# Side-chain changes in a minibinder for citrate lyase holo-[acyl-carrier protein] synthase

The starting design is a 65-residue, three-helix minibinder modelled against citrate lyase holo-[acyl-carrier protein] synthase from Lactobacillales. No binding was measured; all structures and outcomes here are computed.

Target sequence: MSNYFQGKAVTLPEMLASREKRAALQHELLMKYPNASLLSATMNIPGPVKNTPALEKPFISLVETVRKELKDFFIIETNYFSRKTGLEFFLLAEISPELLKRKMVEIEEKHPQGRLVDLDVLWLDNNLLQSISRQDLGFPARRCLICSKDAKICGRARTHTIEEMQAKIASIIEQGKE

Starting binder sequence: MTEEEKEYARELLKKSPSAIAKLFKEYGLEELIDPETKEIKFSDDPEKRKKQKEIYDVAKDELYI

Backbone model:
Amino acid sequence: MSNYFQGKAVTLPEMLASREKRAALQHELLMKYPNASLLSATMNIPGPVKNTPALEKPFISLVETVRKELKDFFIIETNYFSRKTGLEFFLLAEISPELLKRKMVEIEEKHPQGRLVDLDVLWLDNNLLQSISRQDLGFPARRCLICSKDAKICGRARTHTIEEMQAKIASIIEQGKE
Amino acid sequence: MTEEEKEYARELLKKSPSAIAKLFKEYGLEELIDPETKEIKFSDDPEKRKKQKEIYDVAKDELYI
Repeated sequence: MSNYFQGKAVTLPEMLASREKRAALQHELLMKYPNASLLSATMNIPGPVKNTPALEKPFISLVETVRKELKDFFIIETNYFSRKTGLEFFLLAEISPELLKRKMVEIEEKHPQGRLVDLDVLWLDNNLLQSISRQDLGFPARRCLICSKDAKICGRARTHTIEEMQAKIASIIEQGKE
Repeated sequence: MTEEEKEYARELLKKSPSAIAKLFKEYGLEELIDPETKEIKFSDDPEKRKKQKEIYDVAKDELYI
């Protein structure tokens, strides 16, 4: 078995706290530049180990793809965090939320490891943090890694084990090295 | 929690960056979250502890932990 998922386990309270901390940072960043759009990038990793050196390599590669895609826009600030609870990348830019999301959906769908990341786009409406979804722009929902059904349906029904999902992620990363 | 409440919580966890804070506020649990560190403590009140665990069960399923 690969070393992608061998590491320090994260507890549920730690994960919940990290999500709230991320939300607070997202709001803070946009309050500094309220007319900008924010990319908030994370990896969607099943199981209690959320960050390993083997998982970080493809995330860094994807961050570089994002930077290249956005080279023609004014980038105000970026932040990268390699936390026990997961990898996080933030990019604040002068670009509409709609255009940024279209570009991020394209990366999610076309990059060899794009299925492993969530490229969330956020903005402020009346000082309130808003997100823009695939559905807001007419894109289909994310597909399950294993069976290509709607990811919500497979997750809710627990159709696939954590081990099955981890094996698929490792396979996607290995195939992308070529 | 009713199935309707669970489904609302699941949707909030997917769509809202601050879902746990919102859920805790709706159930009177906001004091369990440190406002600066966001660390979450476990309630000593049996009824609050029960609700906290129900929320955790939904979050665990939704977050694949």

The binder's Ile20, Ile40, Tyr56 and Ile65 cover a hydrophobic patch formed by target Leu12, Met15 and Leu16. Binder Glu7, Glu11 and Asp61 make salt bridges with a basic cluster, target Lys152, Arg156 and Arg158. Hydrogen bonds involving the backbone tie the binder to target Arg19, Glu20 and Gly47.

Every change is made in the binder, on the best design so far, and judged against that design.

## Leu63 to Phe

Leu63, in helix 3, rests against target Arg19. What effect does Phe here have on affinity?

Prediction: Affinity decreases. The binder cannot be placed reliably, so there are no contacts to explain why. Leu63 stays.

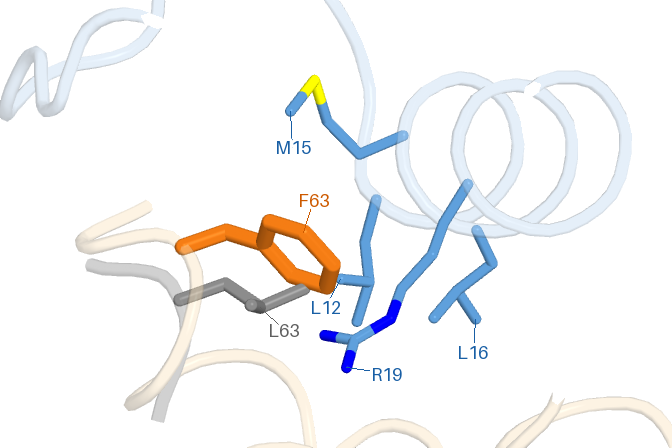
Leu63 to Phe, with the old side chain gray, the new one orange, and target Leu12, Met15, Leu16 and Arg19 blue. In every panel, a dashed line is a polar contact in that particular model; the text follows the consensus of the predictions, so the two can differ.

## Ile20 to Leu

Ile20, in helix 2, lies against target Leu16 and Glu20, with a backbone hydrogen bond to the latter. In which direction does Leu shift affinity?

Prediction: Downward; affinity likely drops sharply. No dependable pose emerges. Since the two residues are the same size, the site may need isoleucine's β-branched shape. Ile20 stays.

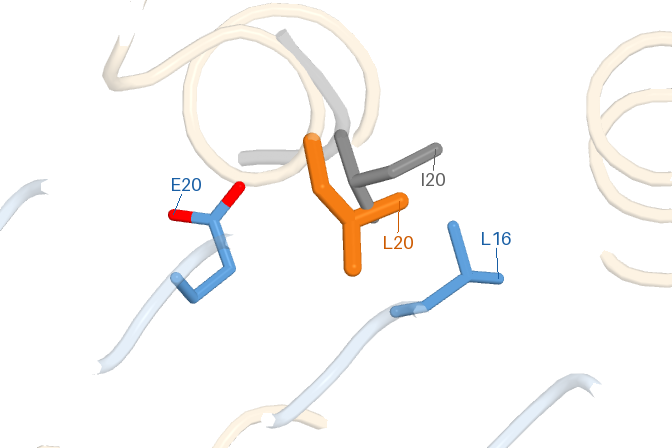
Ile20 to Leu, with target Leu16 and Glu20.

## Glu7 to His

Glu7, in helix 1, forms a salt bridge with target Arg156. Is binding lost with His?

Prediction: No, it is about the same. His7 makes no lasting target contact, which suggests that this bridge is dispensable. With nothing gained, Glu7 stays.

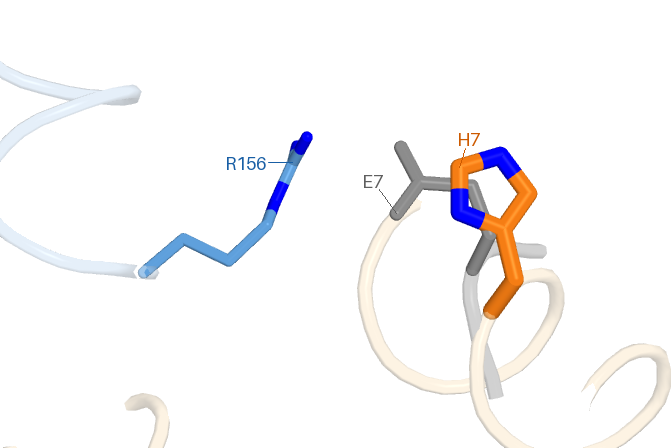
Glu7 to His, with target Arg156.

## Lys14 to Arg and Lys60 to Arg

Lys14, in helix 1, sits near the like charge of target Arg156, and Lys60, in helix 3, grazes target Leu12. Do arginines at both positions strengthen or weaken binding?

Prediction: They strengthen it, and both are carried forward. Arg14, still near Arg156, now leans on target Lys152, and Arg60 settles against Leu12, although binder Arg10 stops packing against Arg156. Arginine's longer reach and flat end may offer more packing surface, but this design cannot divide the credit.

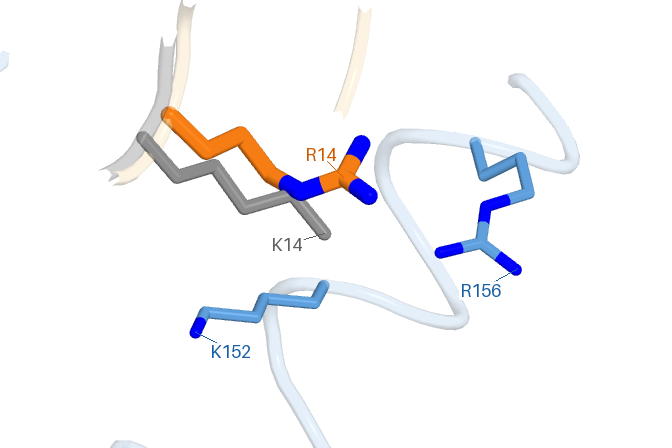
Lys14 to Arg, with target Lys152 and Arg156.

## Ile40 to Trp

Ile40, in a loop, touches target Leu16. Could you say whether Trp improves affinity?

Prediction: No, affinity drops. Trp40 only brushes target Leu12 and Leu16. Binder Ser16 and Lys38 gain contacts, but Arg14 leaves target Lys152, Pro17 leaves target Leu129, and Ile20 loses its hydrogen bond to target Glu20. The bulky ring probably shifts the binder's seating. Ile40 stays.

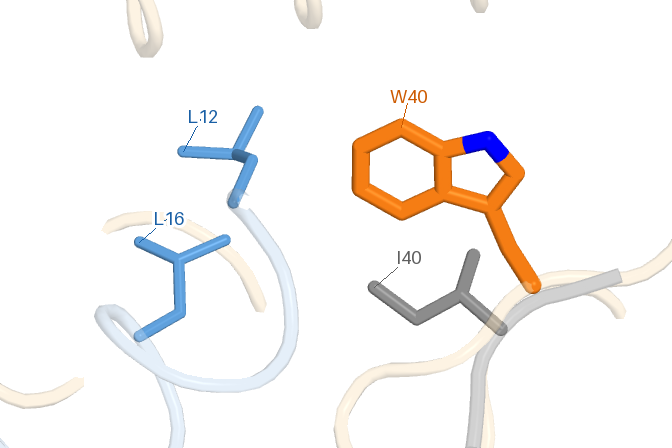
Ile40 to Trp, with the old binder overlaid on the new pose beside target Leu12 and Leu16.

## Ala21 to Lys and Leu63 to Phe

Ala21, in helix 2, has a backbone hydrogen bond to target Glu20, while Leu63 meets target Arg19. How do Lys21 and Phe63 together affect affinity?

Prediction: Affinity decreases, and neither is kept. Lys21 trades the hydrogen bond for a salt bridge to Glu20. Phe63 adds contacts with target Leu12 and Leu16 and a backbone hydrogen bond to target Lys50. However, binder Ile20 loses its hold on Glu20, and Pro17 leaves target Leu129. These losses may outweigh the gains, and either change could be responsible.

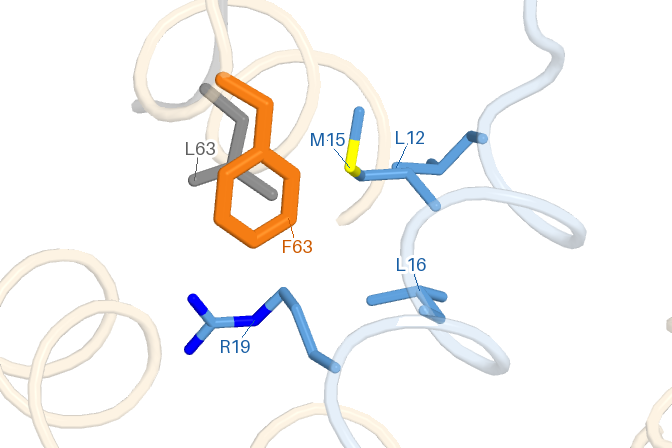
Leu63 to Phe, with target Leu12, Met15, Leu16 and Arg19.

## Arg60 to Phe

Arg60 lies against target Leu12. Which way does Phe move affinity?

Prediction: Downward; affinity likely drops. Phe60 contacts target Arg158 instead, and binder Glu62 gains a salt bridge to target Arg156. Covering Leu12 may be worth more than these new contacts. Arg60 stays.

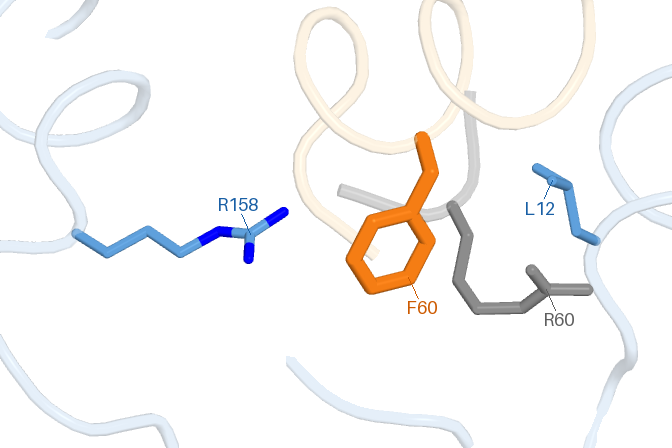
Arg60 to Phe, with target Leu12 and Arg158.

## Tyr56 to Phe and Leu63 to Phe

In helix 3, Tyr56 covers target Leu12, Pro13 and Leu16, and Leu63 touches target Arg19. Is binding lost with Phe at both positions?

Prediction: Yes, binding declines, and neither is kept. Phe56 retains tyrosine's partners, Phe63 adds Leu16, and binder Pro17 leaves target Leu129. Phe63 is a suspect because it fares poorly alone, but a cost from removing the tyrosine hydroxyl cannot be excluded.

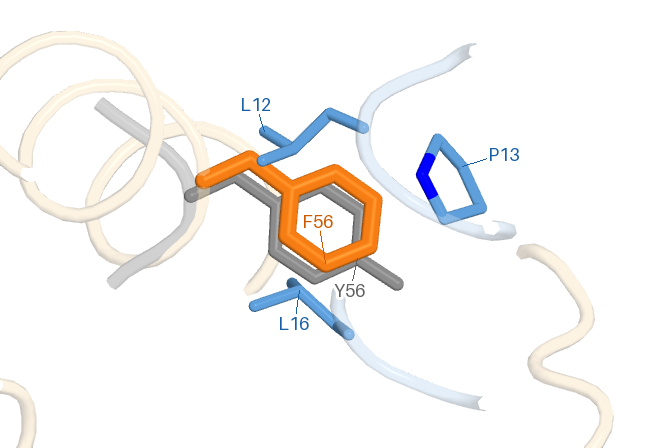
Tyr56 to Phe, with target Leu12, Pro13 and Leu16.

## Arg14 to Lys

Arg14 leans on target Lys152, close to target Arg156. Does restoring Lys, with Arg60 still present, strengthen or weaken binding?

Prediction: It weakens binding. Lys14 has the same neighbours, so the contacts do not explain the difference. The reversal does isolate position 14, indicating that arginine there contributes to the paired change's gain. Arg14 stays.

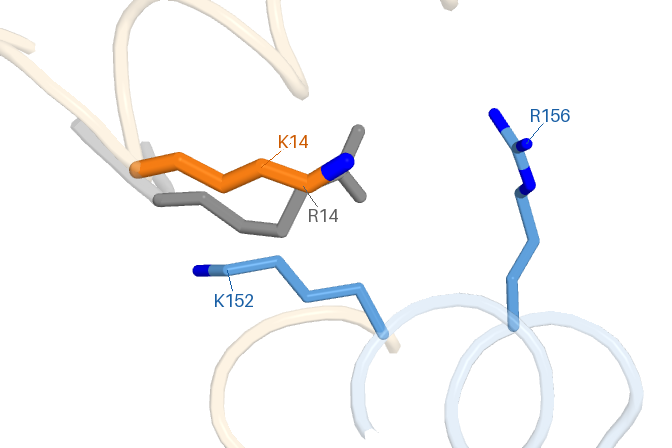
Arg14 to Lys, with target Lys152 and Arg156.

## Ser18 to Met

Ser18, in the loop before helix 2, skims target Glu20 and Ala23. Would you expect Met to improve affinity?

Prediction: No, affinity drops steeply. Met18 makes the same faint contacts, which leaves the loss unexplained. Perhaps this loop cannot accommodate a long side chain so near the target helix. Ser18 stays.

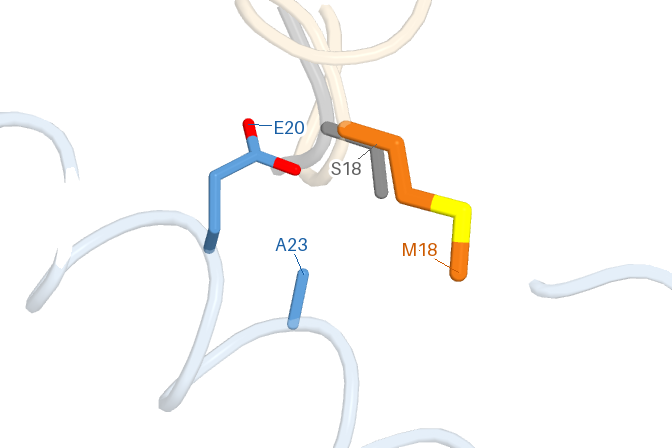
Ser18 to Met, with target Glu20 and Ala23.

## Tyr64 to Met

Tyr64, in the binder's tail, touches target Pro46, Gly155 and Met165, and its backbone hydrogen-bonds to that of target Gly47. What does Met here do to affinity?

Prediction: Affinity increases, and Met64 is carried forward. It keeps all those contacts except Gly155. Binder Leu63 gains a backbone hydrogen bond to target Lys50, while Ala59 loses contact with target Leu16. A slimmer, flexible hydrophobic side chain may let the tail settle better on this nonpolar surface.

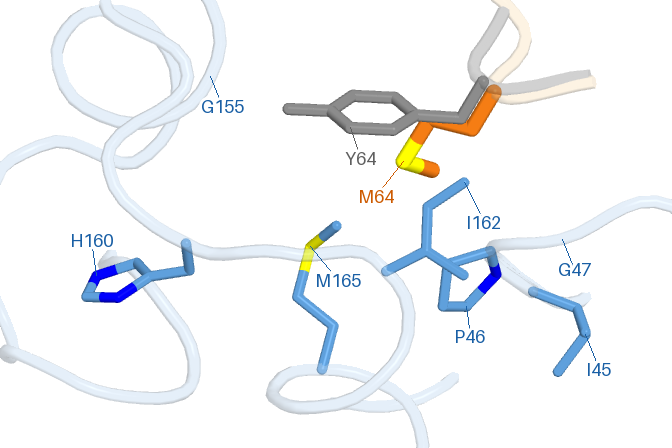
Tyr64 to Met, with target residues including Pro46, Gly47, Gly155 and Met165.

## Glu7 to Asp and Thr37 to Gln

Glu7 both packs and pairs its charge with target Arg156, and Thr37, in a loop, just reaches target Lys21. In which direction do Asp7 and Gln37 shift affinity?

Prediction: Downward; affinity likely falls a long way, and neither is kept. Asp7 hardly reaches Arg156, and Gln37 has no consistent partner. Binder Ile40 gains target Pro13, but Ile20 and Ala21 lose their hydrogen bonds to target Glu20, and Ile20 its packing there. Since His7 is tolerated without the bridge, the disruption at Glu20 is the likelier cause, though it cannot be assigned to either change.

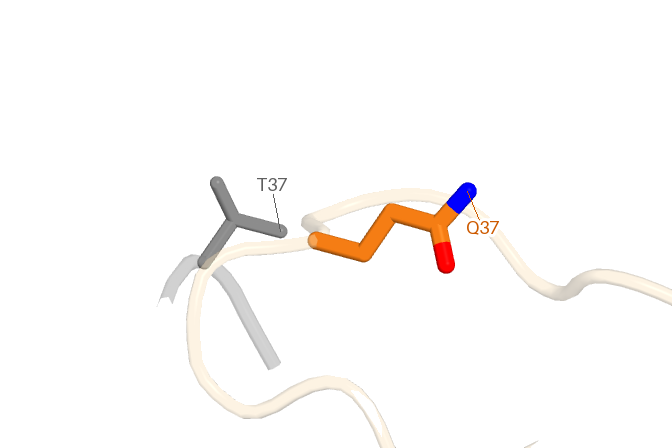
Thr37 to Gln, with the old binder overlaid on the new pose and no target residue near enough to draw.

## Leu63 to Phe alongside Met64

Leu63 now has a backbone hydrogen bond to target Lys50 as well as its contact with target Arg19. Is binding lost with Phe in this setting?

Prediction: Yes, binding declines greatly. Phe63 keeps both interactions and adds target Leu12, Met15 and Leu16, so the contacts alone do not account for the loss. The ring may crowd a patch that other binder residues already cover. Leu63 stays.

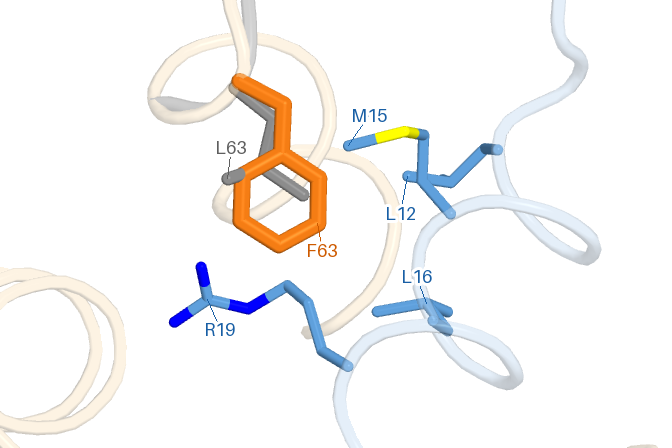
Leu63 to Phe, with target Leu12, Met15, Leu16 and Arg19.

## Ser18 to Gly

Ser18 makes only glancing contact with target Glu20 and Ala23. Does Gly strengthen or weaken binding?

Prediction: It strengthens binding greatly and is carried forward. Gly18 only brushes target Arg19, Glu20 and Ala23, but neighbouring Pro17 now rests on target Arg22. Glycine's small size and backbone freedom probably let the loop fit the target helix more closely, which also agrees with the result for Met18.

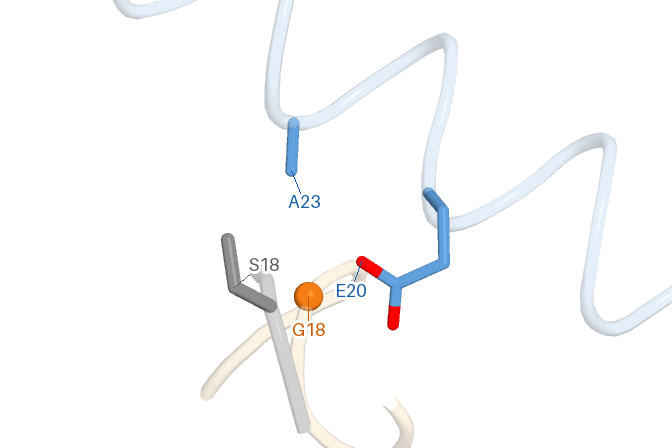
Ser18 to Gly, with target Glu20 and Ala23.

## Glu11 to Asp

Glu11, in helix 1, forms a salt bridge with target Lys152. Can you tell whether Asp improves affinity?

Prediction: No, affinity is about steady. Asp11 keeps the bridge, and binder Glu7 gains packing against target Arg156. Lysine's flexibility may accommodate either acid. Glu11 stays.

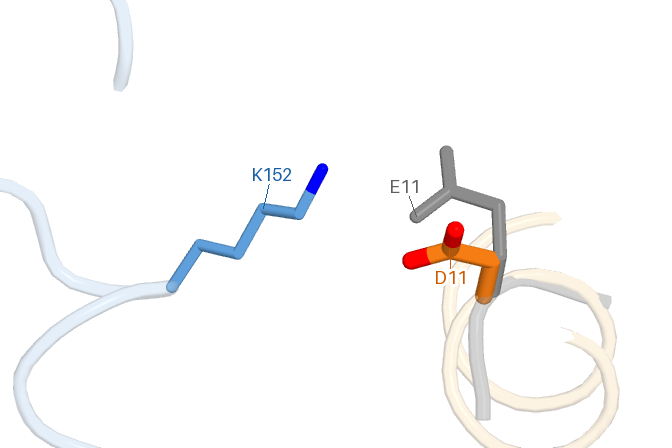
Glu11 to Asp, with target Lys152.

## What this target wants from a binder

The best design overall carries Lys14 to Arg, Ser18 to Gly, Lys60 to Arg and Tyr64 to Met. It is predicted to bind far better than the start, with a confidently modelled interface.

Final binder sequence: MTEEEKEYARELLRKSPGAIAKLFKEYGLEELIDPETKEIKFSDDPEKRKKQKEIYDVARDELMI

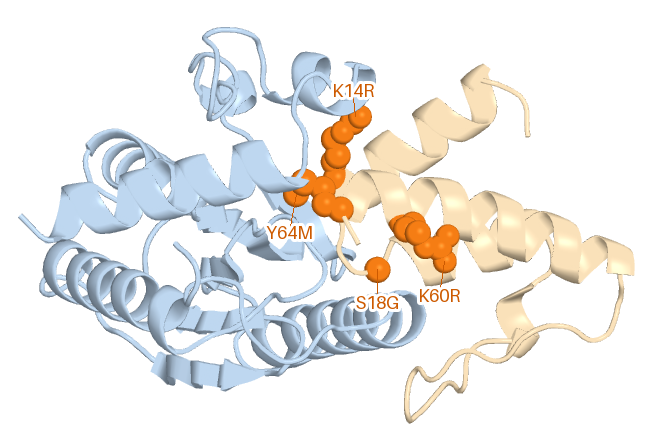
The final complex, with the target pale blue, the binder pale orange and the side chains that differ from the start as orange spheres.

The predictions favor well-fitted cover of target Leu12, Met15 and Leu16, supplied by binder Ile20, Ile40, Tyr56, Ala59, Arg60 and Ile65. Beside this patch, they favor Gly at binder position 18, with Pro17 against the target helix and backbone hydrogen bonds from Ile20 and Ala21 to target Glu20. Several designs predicted to be weaker lose one or both of those bonds.

Near the binder's end, the preference is for Leu63 against target Arg19 and a flexible Met64 against target Pro46 and Met165. Facing the target's basic cluster, Arg is favored over Lys at binder position 14, while the acids seem more forgiving: His7 and Asp11 are each tolerated.

The predictions argue against aromatic bulk at binder positions 40, 60 and 63, a long side chain at 18, Leu at 20, and Asp7 combined with Gln37. Extra contacts alone are a poor guide, as Phe63 can touch more of the target than leucine and still lower predicted affinity.